# Reading an antibody interface with a bacterial phage-related protein

The target, a phage-related protein from bacteria: MDAVPLNPERLRKLVWLVDSLDRLTGLPPAVRHKLGFALYQAQIGQKHESAKMLHGFAETVWQVRADDPGGTYRAVYVAQLGEAVYVLHVFQKKATSGIATPQRELDLIRQRLQLARKLAGN

The starting antibody Fv, heavy and light variable domains: VH: QVQLQQSDAELVKPGASVKISCKASGYTFTLYSMHWVKQKPEQGLEWIGYIRPSEDTTKYNEKFKGKATLTADKSSSTAYMQLNSLTSEDSAVYFCKMGAIYYWGQGTTLTVSS VL: DIVMTQSQKFMSTSLGNRVSVTCKASQNIINLVAWFQQKPGQSPKTLIYSAITRFSGVPDRFTGSGSGTDFTLTINNVQSEDLAEYFCQQNYQLPLTFGGGTKLEIK

The predicted pose of the binder on its target:
Amino acid sequence: MDAVPLNPERLRKLVWLVDSLDRLTGLPPAVRHKLGFALYQAQIGQKHESAKMLHGFAETVWQVRADDPGGTYRAVYVAQLGEAVYVLHVFQKKATSGIATPQRELDLIRQRLQLARKLAGN
Amino acid sequence: QVQLQQSDAELVKPGASVKISCKASGYTFTLYSMHWVKQKPEQGLEWIGYIRPSEDTTKYNEKFKGKATLTADKSSSTAYMQLNSLTSEDSAVYFCKMGAIYYWGQGTTLTVSS
Amino acid sequence: DIVMTQSQKFMSTSLGNRVSVTCKASQNIINLVAWFQQKPGQSPKTLIYSAITRFSGVPDRFTGSGSGTDFTLTINNVQSEDLAEYFCQQNYQLPLTFGGGTKLEIK
């Protein structure tokens, strides 16, 4: 009796905007694993425990952070825009800027959210 | 249409250097890394490295450090890979690739022969 | 380095059949795998990334599945133009690494 694979239509597609996948792949091992796993959880309809909402967007935009000795890293995504998880940005945050997302990174996220809307048909 | 147009096949002698080009069109060149991949005939694929043109940042597979040098010219949307101190082991088809997974160039065949 | 193993080097099938190409990673890579198709004399073309996401222009008869270490590319309703070699690639960790390939022959 052949095993039937799980229905892939229940997993949301993961769409990497711009250079976000390459940026994730270049991160330190533990950081890459945590951020990658959080994005996988978003694909299966779950929210990683450390995911937090970024305010100031019409859509629900999530951010997951991961720390290592070299810095703080974040992945930002939207999962409630069509049938995909759109990874908007992956970046390192300078330690001296506190926990808030710097304005430059927010501007990039805003621009890429517009691209995600177009790809989703909105 | 995204297109990655690579330079023509090269026939070179051992010890020489070669510079393979990859001209990008159909997307904003500075928004994606350019990757390079080696394929020997009837063999698998080996990742060489990438360059991020926006930051002029490179990463190399350790196997290719000292062998390959990756550069990019933002004004012409062209990535380059220079291969130095060529030996017969460097004979292969070399591909550029937009990002880790997206579009591939047509390949450049390098033959190193005495 | 992460080793990607495609245990089936060659596969043979008939038009219209369903075929599955498998790929195993030497460690958990979550879902960060891509599949490429390389037809004879051509460069590779991207079929699937992030395990299940079809690349632009790829027919829906190509599907991907799996997570963790075990991944599958499934080709439904195999067509004559599917004669190619199929490679998986992990994009979880540098250096990026490829499976050894699976050549699909169509009877």

Antibody residues carry the prefix H: or L: and are numbered sequentially along each chain, while residues without a prefix belong to the target. Every structure and outcome here is a computer prediction, and nothing has been measured.

The site includes a short strand from Leu14 to Trp16, the loops on either side, and helical stretches from Leu21 to Gly26 and from Arg32 to Tyr40. In the starting model, the heavy chain gathers around Val18, Leu21, Asp22 and Arg23. The light chain covers the strand and reaches across to Arg32 and its helix. Each mutant is made from, and compared with, the best design so far, called the parent.

## 1. H:Ala100 to Ser

Changing H:Ala100 to Ser in CDR-H3 is predicted to improve binding. Alanine hydrogen-bonds to Asp22 through its backbone, whereas serine can offer a side-chain hydroxyl. A small donor suits a carboxylate, and the serine's bond to Asp22 probably explains the gain, even though L:Tyr92 loses some packing against His33. This mutant becomes the parent.

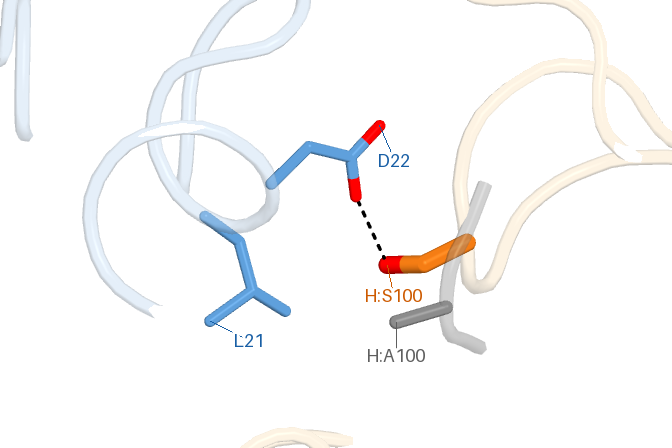
H:Ala100 to Ser is shown near Leu21 and Asp22, with the old side chain in gray, the new one in orange and target residues in blue. Dashes in these pictures mark polar contacts in a single prediction; the text follows the consensus of the predictions, so the two can differ.

## 2. H:Ser33 to Asn

Replacing H:Ser33 with Asn in CDR-H1 is predicted to be harmless, with no clear benefit. Both residues hydrogen-bond to Asp22. The larger asparagine also rests against it, and L:Tyr92 regains its packing with His33. One modest, neutral donor seems to stand in for another, and the parent keeps serine.

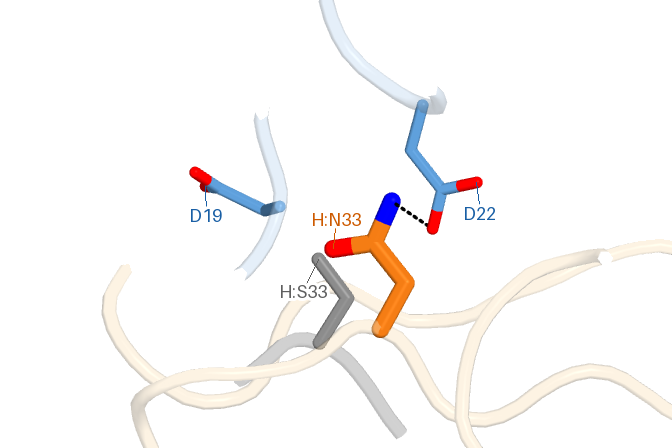
H:Ser33 to Asn is shown with the target's Asp19 and Asp22.

## 3. H:Leu31 to Arg

The calculation favors mutating H:Leu31 to Arg in CDR-H1. Leucine only grazes Val18 and Asp19, and arginine does the same while also brushing Gln111. Elsewhere, H:Tyr102 gains a hydrogen bond to the Val18 backbone and L:Ile52 settles against Lys13, while H:Arg52 loses a salt bridge with Asp19. The arginine's own contacts are too faint to explain the result, so the benefit may be indirect. It is carried forward.

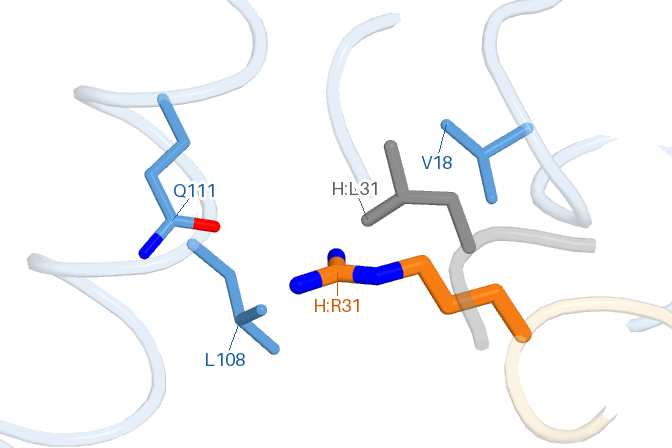
H:Leu31 to Arg is shown with Val18, Leu108 and Gln111.

## 4. H:Arg31 to Asp

Reversing the charge, H:Arg31 to Asp, is predicted to impair binding. Aspartate sits more closely against Val18 but no longer reaches Gln111. H:Tyr102 loses its bond to the Val18 backbone, and L:Leu32 loses its packing with Trp16. These losses may be the cost, although a single mutant cannot establish a rule about charge. The parent retains arginine.

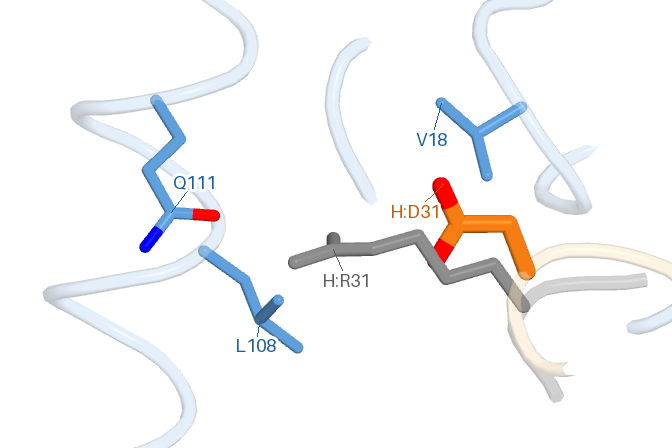
H:Arg31 to Asp is shown with Val18, Leu108 and Gln111.

## 5. H:Ser33 to Lys

Mutating H:Ser33 to Lys is predicted to be very harmful. In the current parent, serine touches Asp22 only lightly. With lysine, the model cannot place the antibody reliably, so there are no new contacts to read. A positive charge near an aspartate looks attractive, but lysine is long and may not fit where serine and asparagine do. The mutation is discarded.

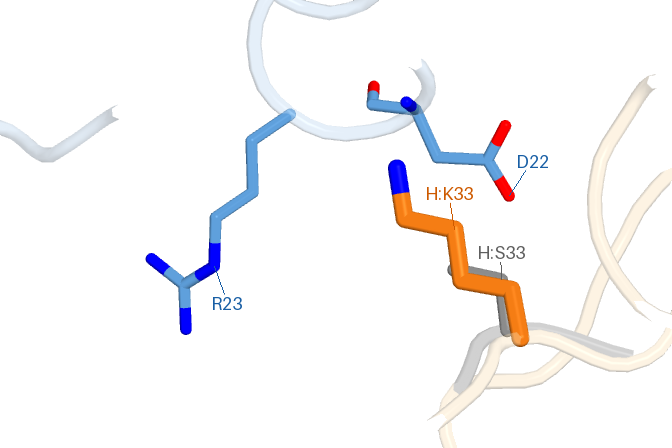
H:Ser33 to Lys is shown with Asp22 and Arg23.

## 6. H:Ser100 to Ala

The reversion of H:Ser100 to Ala is disfavored by the calculation. The backbone hydrogen bond to Asp22 survives, but the side-chain bond disappears with the hydroxyl. H:Arg31 moves closer to Val18, while the contacts of H:Tyr102 with the Val18 backbone and of L:Ile52 with Lys13 are lost. Serine has now outperformed alanine in two backgrounds, which supports the inference that its hydroxyl matters. Serine stays.

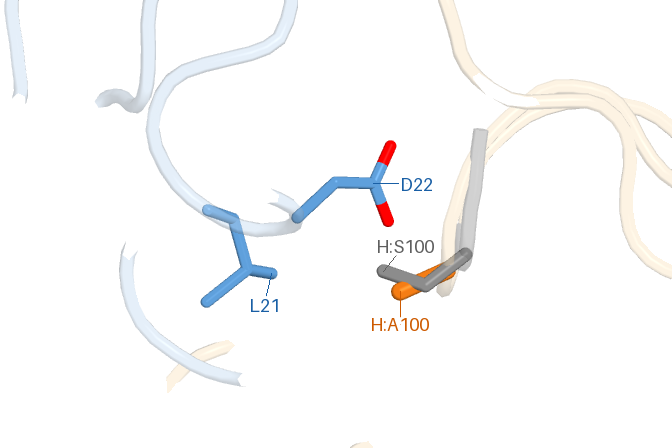
H:Ser100 to Ala is shown with Leu21 and Asp22.

## 7. L:Asn91 to Gln

Lengthening L:Asn91 to Gln in CDR-L3 is predicted to be helpful. Both residues lie against Leu21 and hydrogen-bond to Thr25 through the backbone. The new contact is in the other chain, where H:Ile101 now meets Trp16. The extra methylene may help the two chains settle around this hydrophobic patch, though the local contacts do not show how. Glutamine joins the parent.

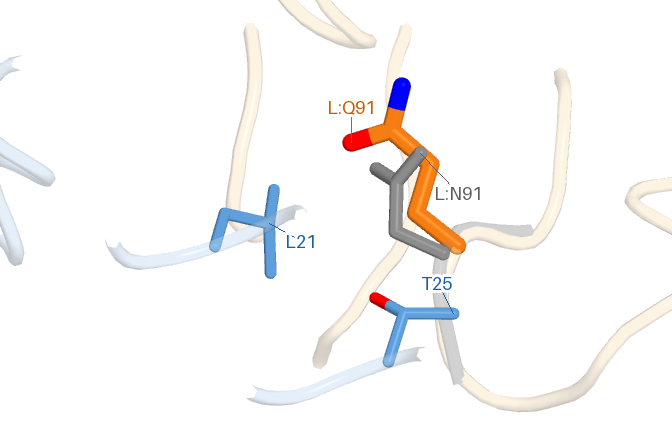
L:Asn91 to Gln is shown with Leu21 and Thr25.

## 8. H:Thr28 to Ile and H:Arg31 to Asp

Together, H:Thr28 to Ile and H:Arg31 to Asp are predicted to leave binding about the same. Neither residue at H:28, in CDR-H1, makes lasting contact with the target. H:Asp31 again trades light contacts for closer packing with Val18, and H:Ser33 gains a hydrogen bond to Asp22. The earlier penalty for aspartate does not appear, but both the parent and H:28 differ, so the cause is uncertain. Neither mutation is kept.

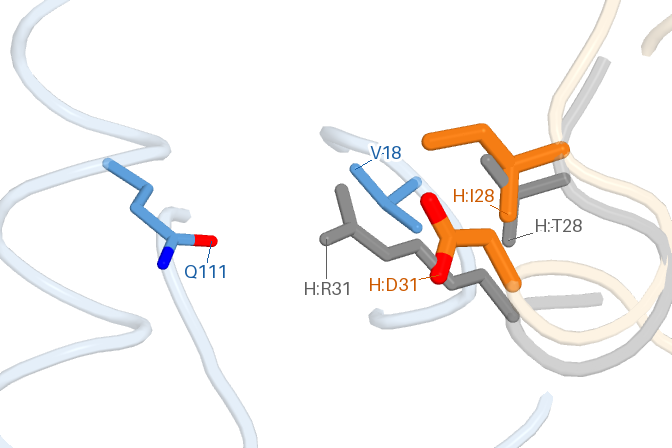
H:Thr28 to Ile and H:Arg31 to Asp are shown with Val18 and Gln111.

## 9. L:Gln93 to Thr

The calculation is indifferent to changing L:Gln93 to Thr in CDR-L3. Glutamine both hydrogen-bonds to Arg32 and lies along it. The shorter threonine keeps the hydrogen bond and gives up the packing, which suggests that the packing contributes little. The parent is unchanged.

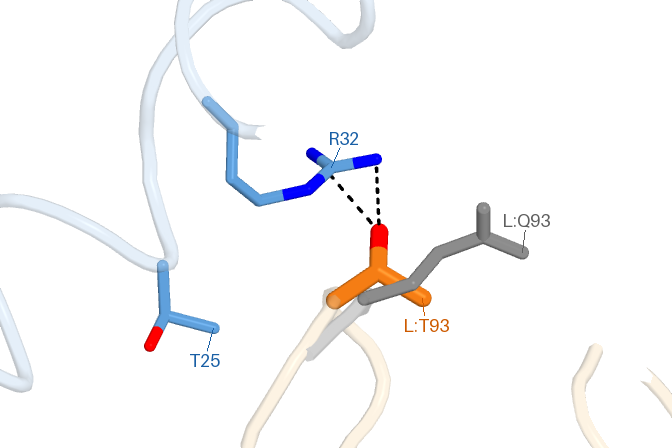
L:Gln93 to Thr is shown with Thr25 and Arg32.

## 10. H:Arg31 to Asp and H:Gly99 to Asn

Combining H:Arg31 to Asp with H:Gly99 to Asn is predicted to improve binding. H:Asp31 only skims Val18 and Asp19. In CDR-H3, glycine had slight contact with Asp22, whereas asparagine hydrogen-bonds to the Val18 backbone, and H:Tyr102 gives up its own bond there. H:Ser33 gains hydrogen bonds to Asp19 and Asp22.

An amide is a good partner for exposed backbone, and aspartate at H:31 has not helped before, so asparagine is a plausible source of the gain. It is never tested alone, however, and the credit belongs to the pair. Both mutations enter the parent.

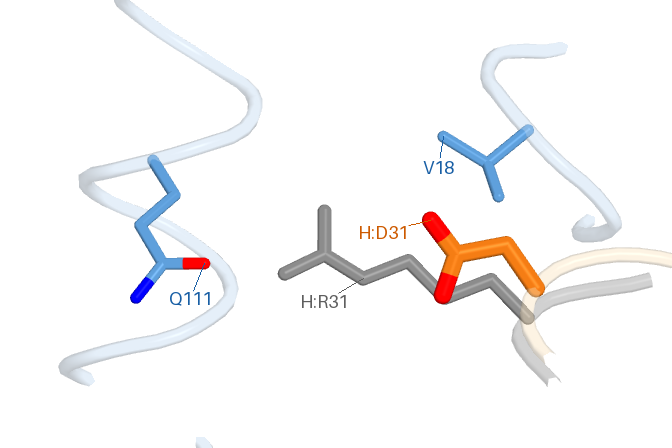
H:Arg31 to Asp is shown with Val18 and Gln111.

## 11. H:Thr28 to Ile

On its own, H:Thr28 to Ile is predicted to be harmless but no better. Neither side chain holds a contact with the target, and the only gain is closer packing of H:Asp31 with Val18. A larger hydrophobic group presumably has nothing to bury itself against here. Threonine remains.

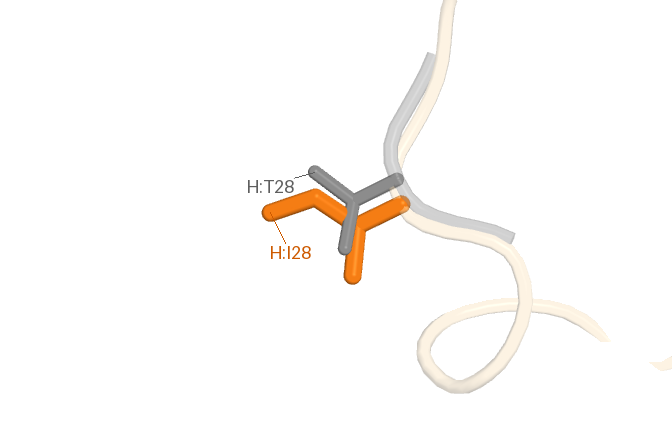
H:Thr28 to Ile is shown with no target residue close enough to draw.

## 12. H:Asp31 to Gln and H:Ile101 to Lys

The double mutation H:Asp31 to Gln and H:Ile101 to Lys is strongly disfavored by the calculation. Glutamine skims Val18 and Asp19 just as aspartate does, and in CDR-H3 lysine lies against Trp16 and Leu21 just as isoleucine does. The partners are the same, but the chemistry differs. Lysine brings a charge to a hydrophobic patch, where shedding water is costly without a compensating salt bridge. That is the likelier cause, though the two mutations are not separated. Both are dropped.

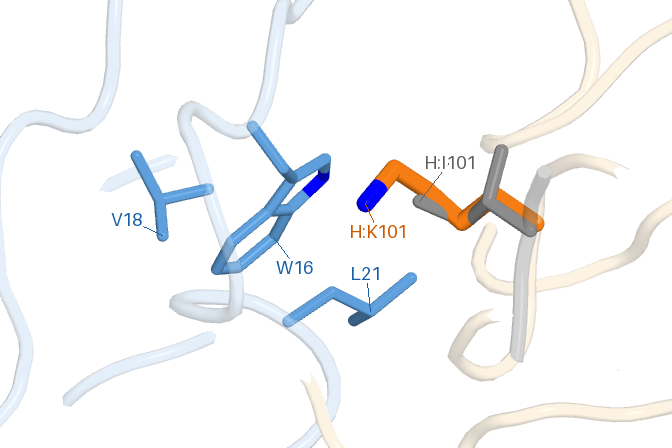
H:Ile101 to Lys is shown with Trp16, Val18 and Leu21.

## 13. L:Ala51 to Met

Replacing L:Ala51 with Met in CDR-L2 is predicted to be helpful. Alanine has no consistent contact with the target, while methionine just reaches Leu11, a suitable neighbor for its flexible, nonpolar side chain. L:Tyr92 gains packing with Arg32, but L:Ile30 loses its packing with His33, Phe37 and Tyr40. The light chain may be shifting slightly, and these mixed changes do not clearly explain the gain. The mutant becomes the parent.

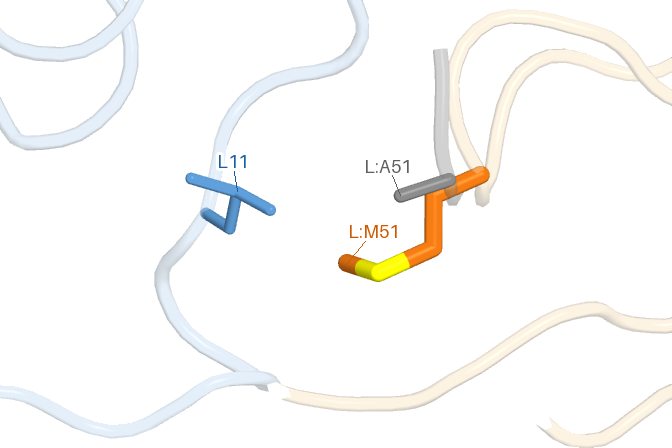
L:Ala51 to Met is shown with Leu11.

## 14. L:Tyr92 to Trp

Exchanging L:Tyr92 for Trp in CDR-L3 is predicted to make little difference. Both aromatic residues lie against Arg32 and bond to it through the backbone. Tryptophan loses tyrosine's hydrogen bond to His33 but spreads over His33 and Gly36, so the added surface may offset the lost polar contact. Tyrosine is retained.

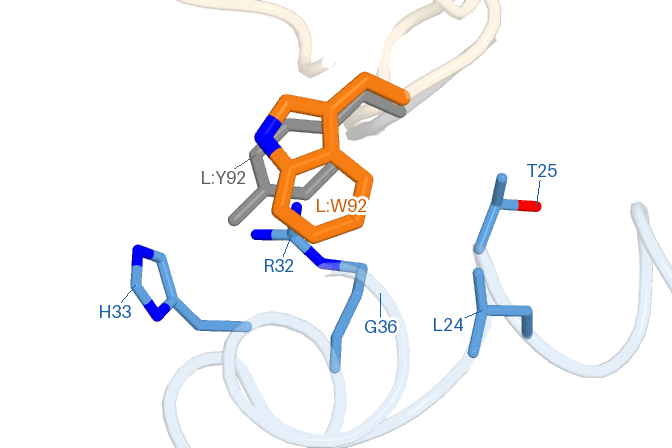
L:Tyr92 to Trp is shown with Leu24, Thr25, Arg32, His33 and Gly36.

## The resulting design

The best design is mutant 13: VH: QVQLQQSDAELVKPGASVKISCKASGYTFTDYSMHWVKQKPEQGLEWIGYIRPSEDTTKYNEKFKGKATLTADKSSSTAYMQLNSLTSEDSAVYFCKMNSIYYWGQGTTLTVSS VL: DIVMTQSQKFMSTSLGNRVSVTCKASQNIINLVAWFQQKPGQSPKTLIYSMITRFSGVPDRFTGSGSGTDFTLTINNVQSEDLAEYFCQQQYQLPLTFGGGTKLEIK

It differs from the start by H:Leu31 to Asp, H:Gly99 to Asn, H:Ala100 to Ser, L:Ala51 to Met and L:Asn91 to Gln. Its interface is modelled with confidence, and it is predicted to bind far better than the starting antibody.

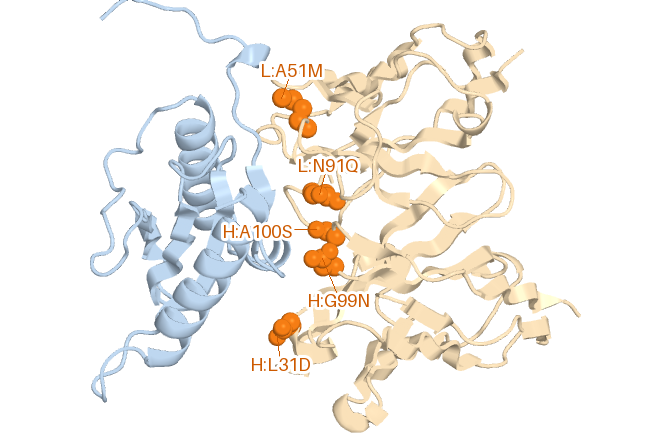
The whole final complex is shown with the target in pale blue, the antibody in pale orange and the side chains that differ from the start as orange spheres.

## What this target wants

The predictions favor compact hydrogen-bond donors around Asp22, supplied by H:Ser33, H:His35 and H:Ser100. Serine beats alanine at H:100, and serine or asparagine serves at H:33. Nearby, H:Asn99 bonds to the Val18 backbone, favored together with H:Asp31, and H:Glu55 forms a salt bridge with Arg23.

Trp16 and Leu21 appear to want mostly nonpolar cover, which comes from H:Ile101, L:Leu32, L:Tyr49 and L:Gln91, the last preferred to asparagine. L:Ser50 and L:Thr53 hydrogen-bond along the strand, and methionine is favored over alanine at L:51, near Leu11. Around Arg32 the models accept either tyrosine or tryptophan at L:92, and glutamine or threonine at L:93.

The calculations argue against lysine at H:33 and, less directly, against a charge at H:101. Added bulk at H:28 brings no predicted benefit, and the effect of H:31 seems to depend on the rest of the design.